A binder for this site has to cover exposed hydrophobic side chains while also accommodating the charged residues and loop backbone around them. The target is a ubiquitin-like domain-containing protein from Neognathae, and the sequence used may represent a single domain of it. Nothing here is measured in a lab: the structures are predictions, and each outcome is a computational model's judgement of the interface.

Target sequence: MDTLRRSLSRWKRYHIKVHLADEDLMMPLTVKPRDTVMDLRAHLVREGVTSWKKTFYYNSRQLEEHETLKEANIQNGSVLLLVSNK

Starting minibinder, 91 residues: DPVVEREVEEFLERLRKLTYRQRLERAEDAVMYVIHLHERRISEKTEELEDVVEEGGSREEALRIAEEIVDAARGLPGALERLFRVIFANN

Computed backbone of the complex, before any changes:
């Protein structure tokens, strides 16, 4: 049961948006609950968005690199903020 | 590992379309991305191995997955070499 449930949960997807504060653009992403913040950086880099030196925020909290979207209580429809560090 | 190799090549093609200055500006992100692609692949395969062990899967299936993990890791140095060739290419 646990193995089957874990297998099925790997197909779950969230449709989120990342507000690119520097560009004032909304970037839609399809992500997995088990994606980490580093995975989000990779999604953006693939799309040509410089992200490795920038900071993610959700609900006014700075996200940690290894926390998952699920751990951060990010879900379908969530909006994240990406801001340049100074 | 053909999955990671395809992802790396797709990314390198996007970089090749940029100017040298643009590639330099993105160099740190590019290196971290290529490393991340390999780490993600290894992690995915490690989860598959854990599932096989928990399900009581065959030794042959477990060994195949273990060999895929090694194959993914083995590809990283070559991928980084190709990345730097693209970043520093004359064009």

The site spans a helical stretch of the target (M38, D39, A42, V45, R46) and the loop that follows (G48, T50, S51, W52, K53). Target residues are always labelled as such below; all others belong to the binder.

The starting design docks mainly through helix 2. E28 forms a salt bridge with target K53, D29 hydrogen-bonds to the target loop backbone, M32 rests on target W52, and Y33 and H36 lie along the target helix. Farther along, E47 and D51 pair with target R34 and R10. From helix 1, F11 meets target V45 and R14 meets target R46. Each variant is made from, and compared with, the best design so far, called the template.

With R26Q/E47Q, predicted affinity falls sharply. In the template, R26 only grazes target G48 and T50, while E47 makes its salt bridge to target R34. Glutamine removes a charge at each position, and the model can no longer place the binder with confidence. The lost ion pair or a change in the binder's own electrostatics could contribute, but these few contacts do not readily explain so large a drop.

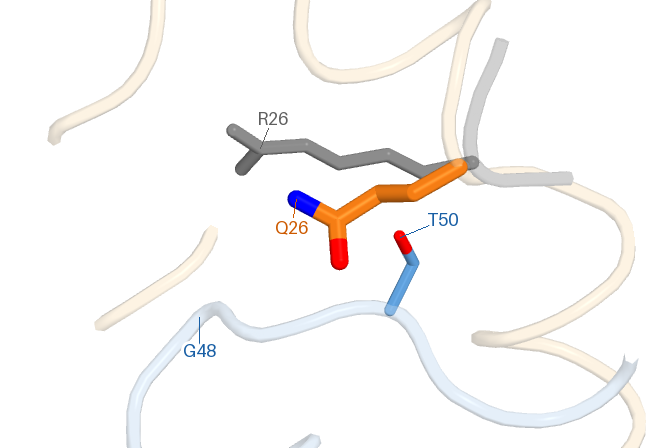
R26Q beside target G48 and T50, with the old side chain in gray, the new one in orange and target residues in blue. Dashes in these pictures mark polar contacts in a single prediction; the text counts only contacts that most of the models share.

Y33D/E54Y ranks lower than the template. The Y33 ring lies across target A42, V45 and R46, whereas E54 has no lasting contact with the target. Aspartate is much shorter and would bring a charge to a largely nonpolar patch. That is a plausible reason why no reliable complex emerges, although an effect of E54Y cannot be excluded.

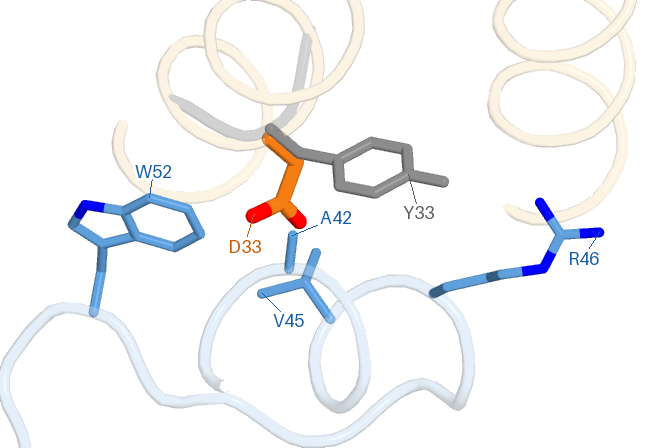
Y33D, laid onto the template's pose, with target A42, V45, R46 and W52.

The triple substitution E10D/F11Y/Y33R is predicted to impair binding severely. E10 makes no consistent contact, but F11 and Y33 both touch target V45. The variant adds a hydroxyl to one ring and replaces the other with a flexible cation close to target R46. Its docking is uncertain, so poorer hydrophobic cover and charge repulsion are inferences from the template's geometry.

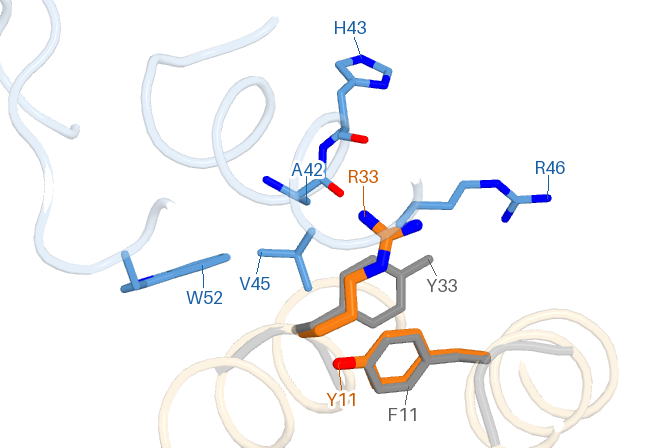
Y33R and F11Y, laid onto the template's pose, with target A42, H43, V45, R46 and W52.

D51E/E55G is predicted to be neutral, and the template is kept. The salt bridge from D51 to target R10 disappears even though glutamate retains the charge, and position 55 has no stable partner before or after. This outlying ion pair apparently adds little, as is common for salt bridges exposed to water.

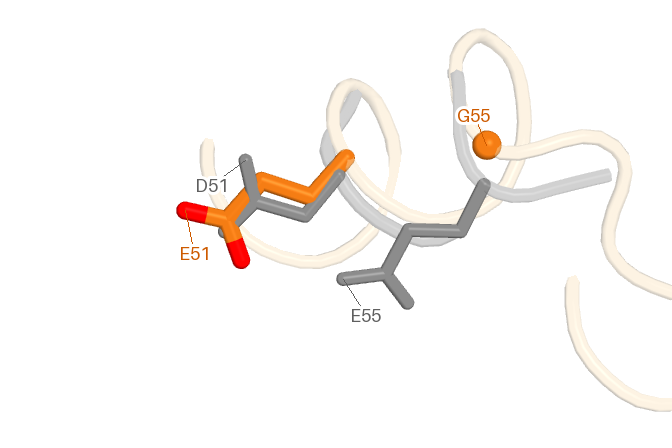
D51E and E55G, with the template laid onto the variant's pose and no target residue near enough to draw.

D29I/E54Q comes out far behind in the prediction. D29 sits against target V45 and T50 and hydrogen-bonds to the backbone of target S51 and W52. A carboxylate is well suited to a loop's exposed amide groups, while isoleucine's side chain cannot accept hydrogen bonds at all. Since E54 does not engage the target, the change at 29 is the likelier reason that the binding mode becomes unclear.

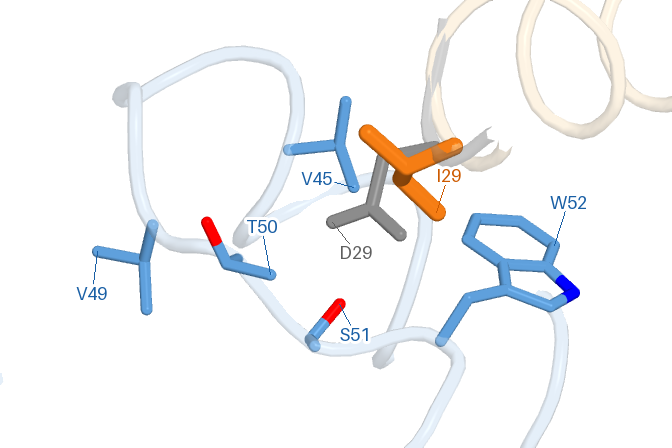
D29I, laid onto the template's pose, with target V45, V49, T50, S51 and W52.

E28D/D29E/D51P is predicted to be strongly deleterious. It shortens the acid that reaches target K53, lengthens the acid that holds the target loop, and replaces the partner of target R10 with proline, which tends to disrupt a helix. No dependable complex is modelled, so altered reach and possible damage to helix 2 cannot be told apart.

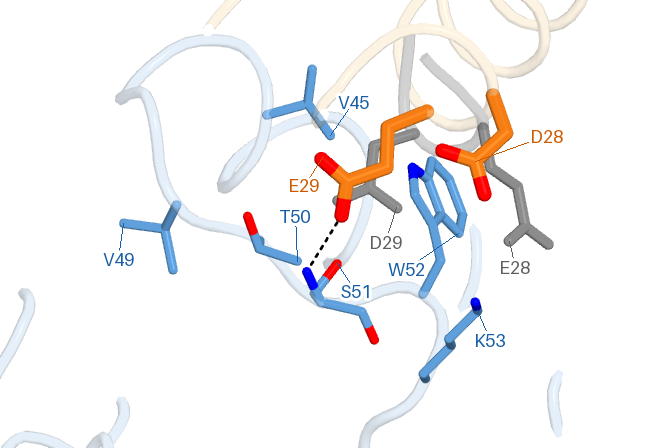
D29E and E28D with target V45 and the target loop from V49 to K53.

For M32V/E39L, predicted affinity falls. V32 still touches target W52, as methionine does, and L39 gives up a marginal contact with target M38. Nearby, D29 gains packing against target W52 while E28 loses its packing against target K53. Short, β-branched valine may fit the indole less well and is less favorable in a helix, though neither substitution is tested alone.

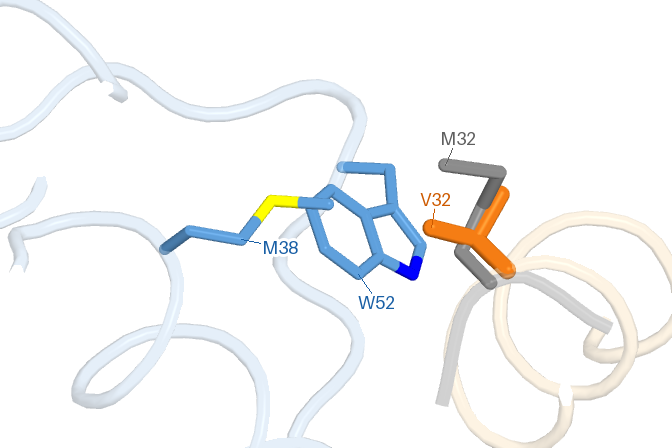
M32V with target M38 and W52.

D29L/H36L ranks far lower. In the template, H36 contacts target M38, D39, A42 and W52 and hydrogen-bonds to target D39, while D29 bonds to the target loop backbone. The leucines offer nonpolar surface but can replace none of these hydrogen bonds. Leaving polar groups unpartnered at both ends of the site may be why the model finds no convincing placement.

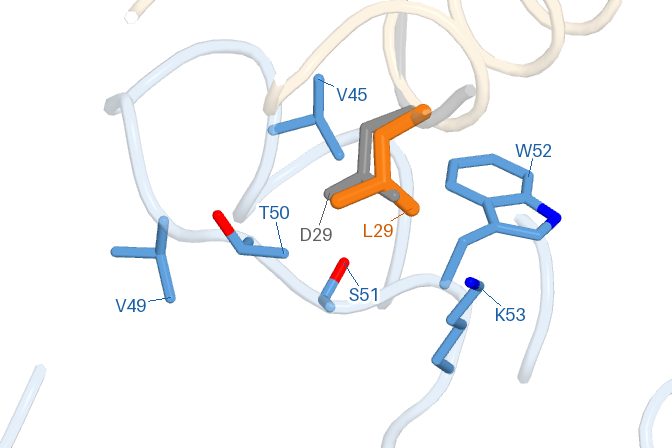
D29L, laid onto the template's pose, with target V45 and the target loop from V49 to K53.

D29E/R40A/D51L is predicted to impair binding. E29 keeps the backbone hydrogen bonds to target S51 and W52 and adds a bond to target T50, so a longer acid can still engage the loop. A40 loses a faint contact with target D39, and L51 only skims target T3, S7 and R10. Elsewhere, E7 pairs with target R46, E28 shifts its packing from target K53 to W52, H36 leaves target M38, and E47 parts from target R34. The extra methylene may nudge the helix out of position, but the other substitutions could share the cost.

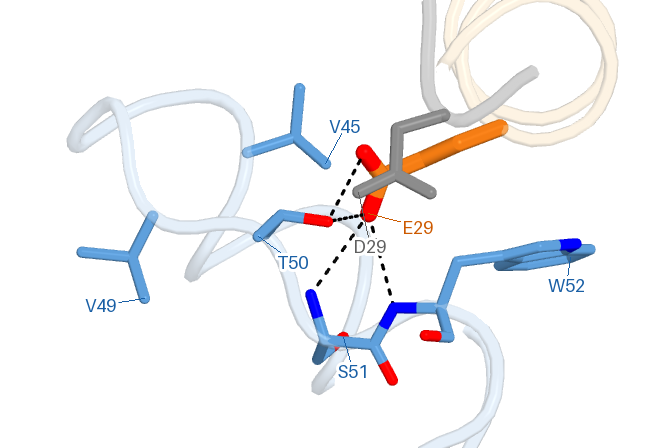
D29E with target V45, V49, T50, S51 and W52.

With Y33M/D51Y/E54S, predicted affinity falls steeply, and the binder has no well-defined position on the target. Methionine is hydrophobic but lacks the broad, rigid face that Y33 presents to target A42, V45 and R46. The D51 salt bridge already appears dispensable and E54 has no regular partner, which points toward the lost ring, although a bulky tyrosine at 51 could bring its own penalty.

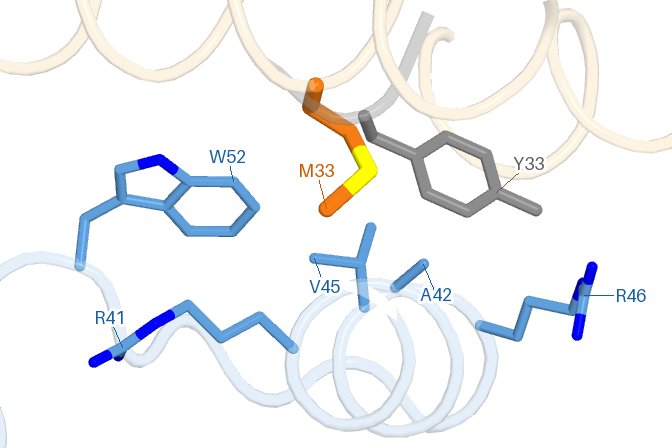
Y33M with target R41, A42, V45, R46 and W52.

R14K/H36Y/R40K is predicted to improve binding and becomes the template. Y36 keeps histidine's contacts with target M38, D39, A42 and W52, including the hydrogen bond to target D39, while offering a larger ring. K40 forms a salt bridge with target D39, which R40 hardly reaches. K14 retains the bond to the backbone of target R46, without arginine's packing or its close approach of like charges. Any of these may help, and their shares are unknown. The salt bridges from E47 and D51 both vanish, suggesting that the central site matters more.

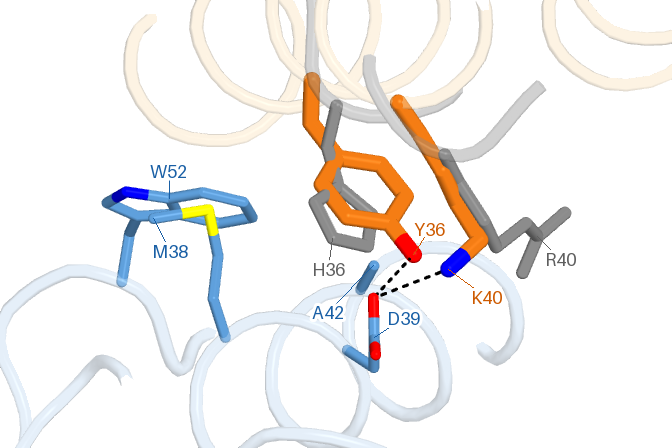
H36Y and R40K with target M38, D39, A42 and W52.

E28F/A72I comes out ahead in the prediction, and both substitutions are carried forward. F28 gives up the salt bridge to target K53 but lies against both target W52 and K53, whose indole and methylene chain suit an aromatic neighbor. R26 also settles onto target T50, and D29 onto target W52. Position 72, in helix 3, has no persistent target contact in either form, so F28 is the more probable source of the gain, though I72 could act through the fold.

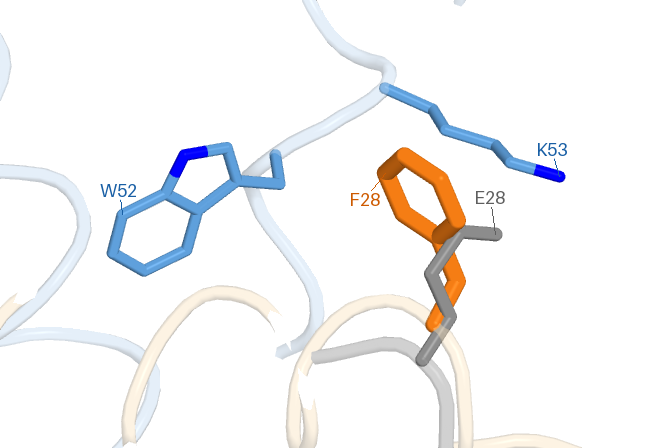
E28F with target W52 and K53.

K14E/F28L/Y33F ranks far lower than this template. E14 loses the hydrogen bond to the backbone of target R46, as expected when a donor becomes an acceptor. L28 reaches target K53 but no longer target W52. F33 preserves the ring's packing but lacks the hydrogen bond that Y33 makes to target R46 in the current template. E7 gains a salt bridge to target R46, and R26 moves from target T50 to G48, apparently without making up for the combined losses.

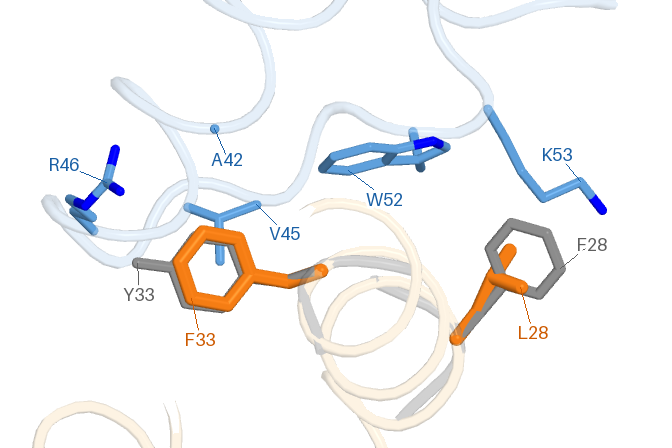
Y33F and F28L with target A42, V45, R46, W52 and K53.

R26H/Y33S is predicted to be highly deleterious. Serine has a hydroxyl but is far too small to span target A42, V45 and R46, and histidine may not reach target T50 as R26 does. The modelled complex is too uncertain to confirm either loss, but the result fits the other variants that replace Y33, all of which rank lower.

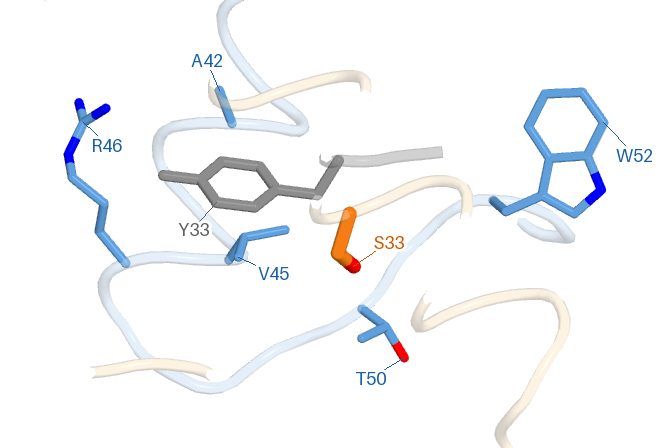
Y33S with target A42, V45, R46, T50 and W52.

F28E/I35L comes out far behind in the prediction. Restoring glutamate restores the salt bridge with target K53, but position 28 loses target W52 and R26 loses target T50. Neither residue at 35 holds a target contact. Because I72 is still present, this result strengthens the inference that the ring at 28 is worth more than the ion pair, with the caveat that I35L may have an indirect effect.

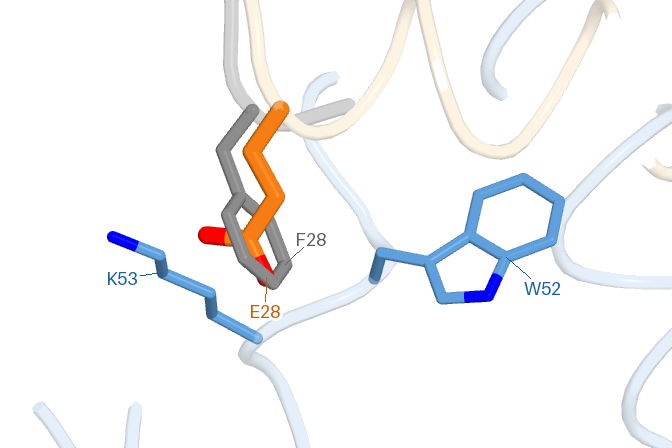
F28E with target W52 and K53.

D29M/K40N is predicted to impair binding greatly. Methionine cannot reproduce the carboxylate's hold on the backbone of target S51 and W52, and neutral asparagine cannot form the salt bridge with target D39. No trustworthy docking remains, as in the variants with isoleucine or leucine at 29, which suggests that even a flexible nonpolar side chain is a poor match for this loop.

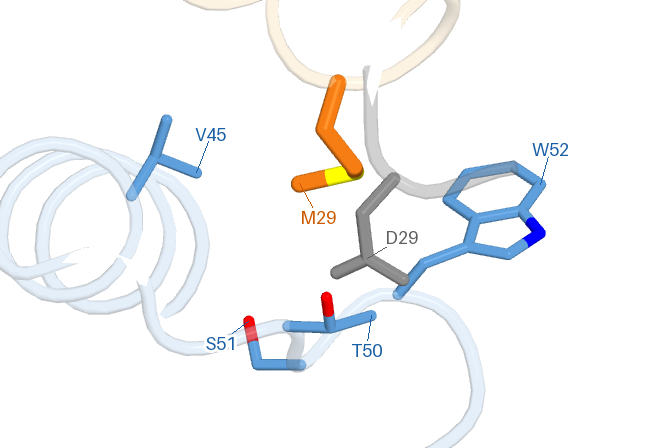
D29M with target V45, T50, S51 and W52.

E50L/F88L leaves predicted affinity about level and is not adopted. Position 50 in helix 2 and position 88 in helix 3 make no sustained contact with the target before or after substitution, consistent with their having little influence on the interface.

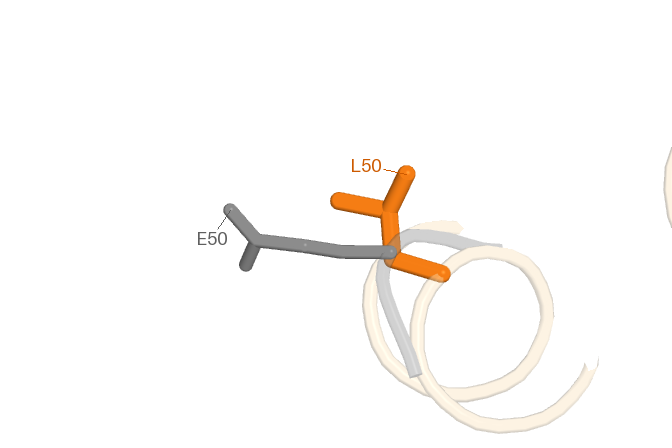
E50L, with no target residue near enough to draw.

The best design overall carries R14K/E28F/H36Y/R40K/A72I. It ranks far higher than the starting design, and its interface is predicted with confidence.

Final sequence: DPVVEREVEEFLEKLRKLTYRQRLERAFDAVMYVIYLHEKRISEKTEELEDVVEEGGSREEALRIAEEIVDIARGLPGALERLFRVIFANN

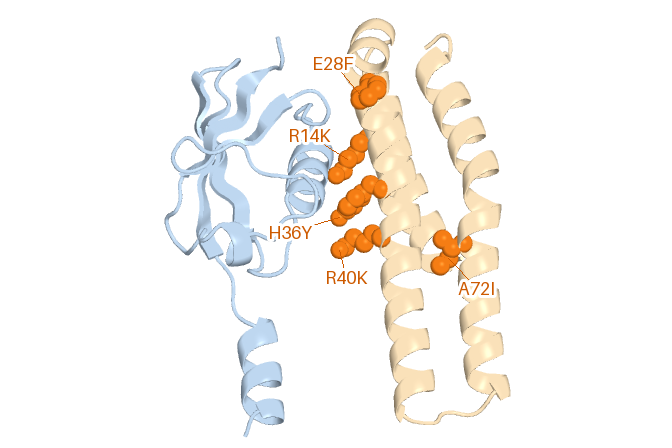
The final complex, with the target in pale blue, the binder in pale orange and the side chains that differ from the start as orange spheres.

For this target, the predictions favor a helix that combines aromatic packing with well-placed polar groups, chiefly at binder positions 28, 29, 32, 33 and 36. Position 29 calls for a carboxylate, preferably aspartate, facing the backbone of target S51 and W52. Phenylalanine at 28, methionine at 32 and tyrosine at 36 gather around target W52, while tyrosine at 33 covers target A42 and V45. The tyrosines also supply hydrogen bonds, Y33 to target R46 and Y36 to target D39. At the edges, the favored design has K40 paired with target D39, K14 bonded to the backbone of target R46, F11 on target V45 and R26 on target T50.

Since every variant combines substitutions, these preferences for single positions remain inferences. The predictions argue against nonpolar residues at 29, replacing the tyrosine at 33, and exchanging the ring at 28 for glutamate or leucine. More tentatively, they disfavor valine at 32, replacing R26, and proline within helix 2. The outlying salt bridges to target R10 and R34 appear expendable when the hydrophobic patch is covered and the polar groups around it have partners.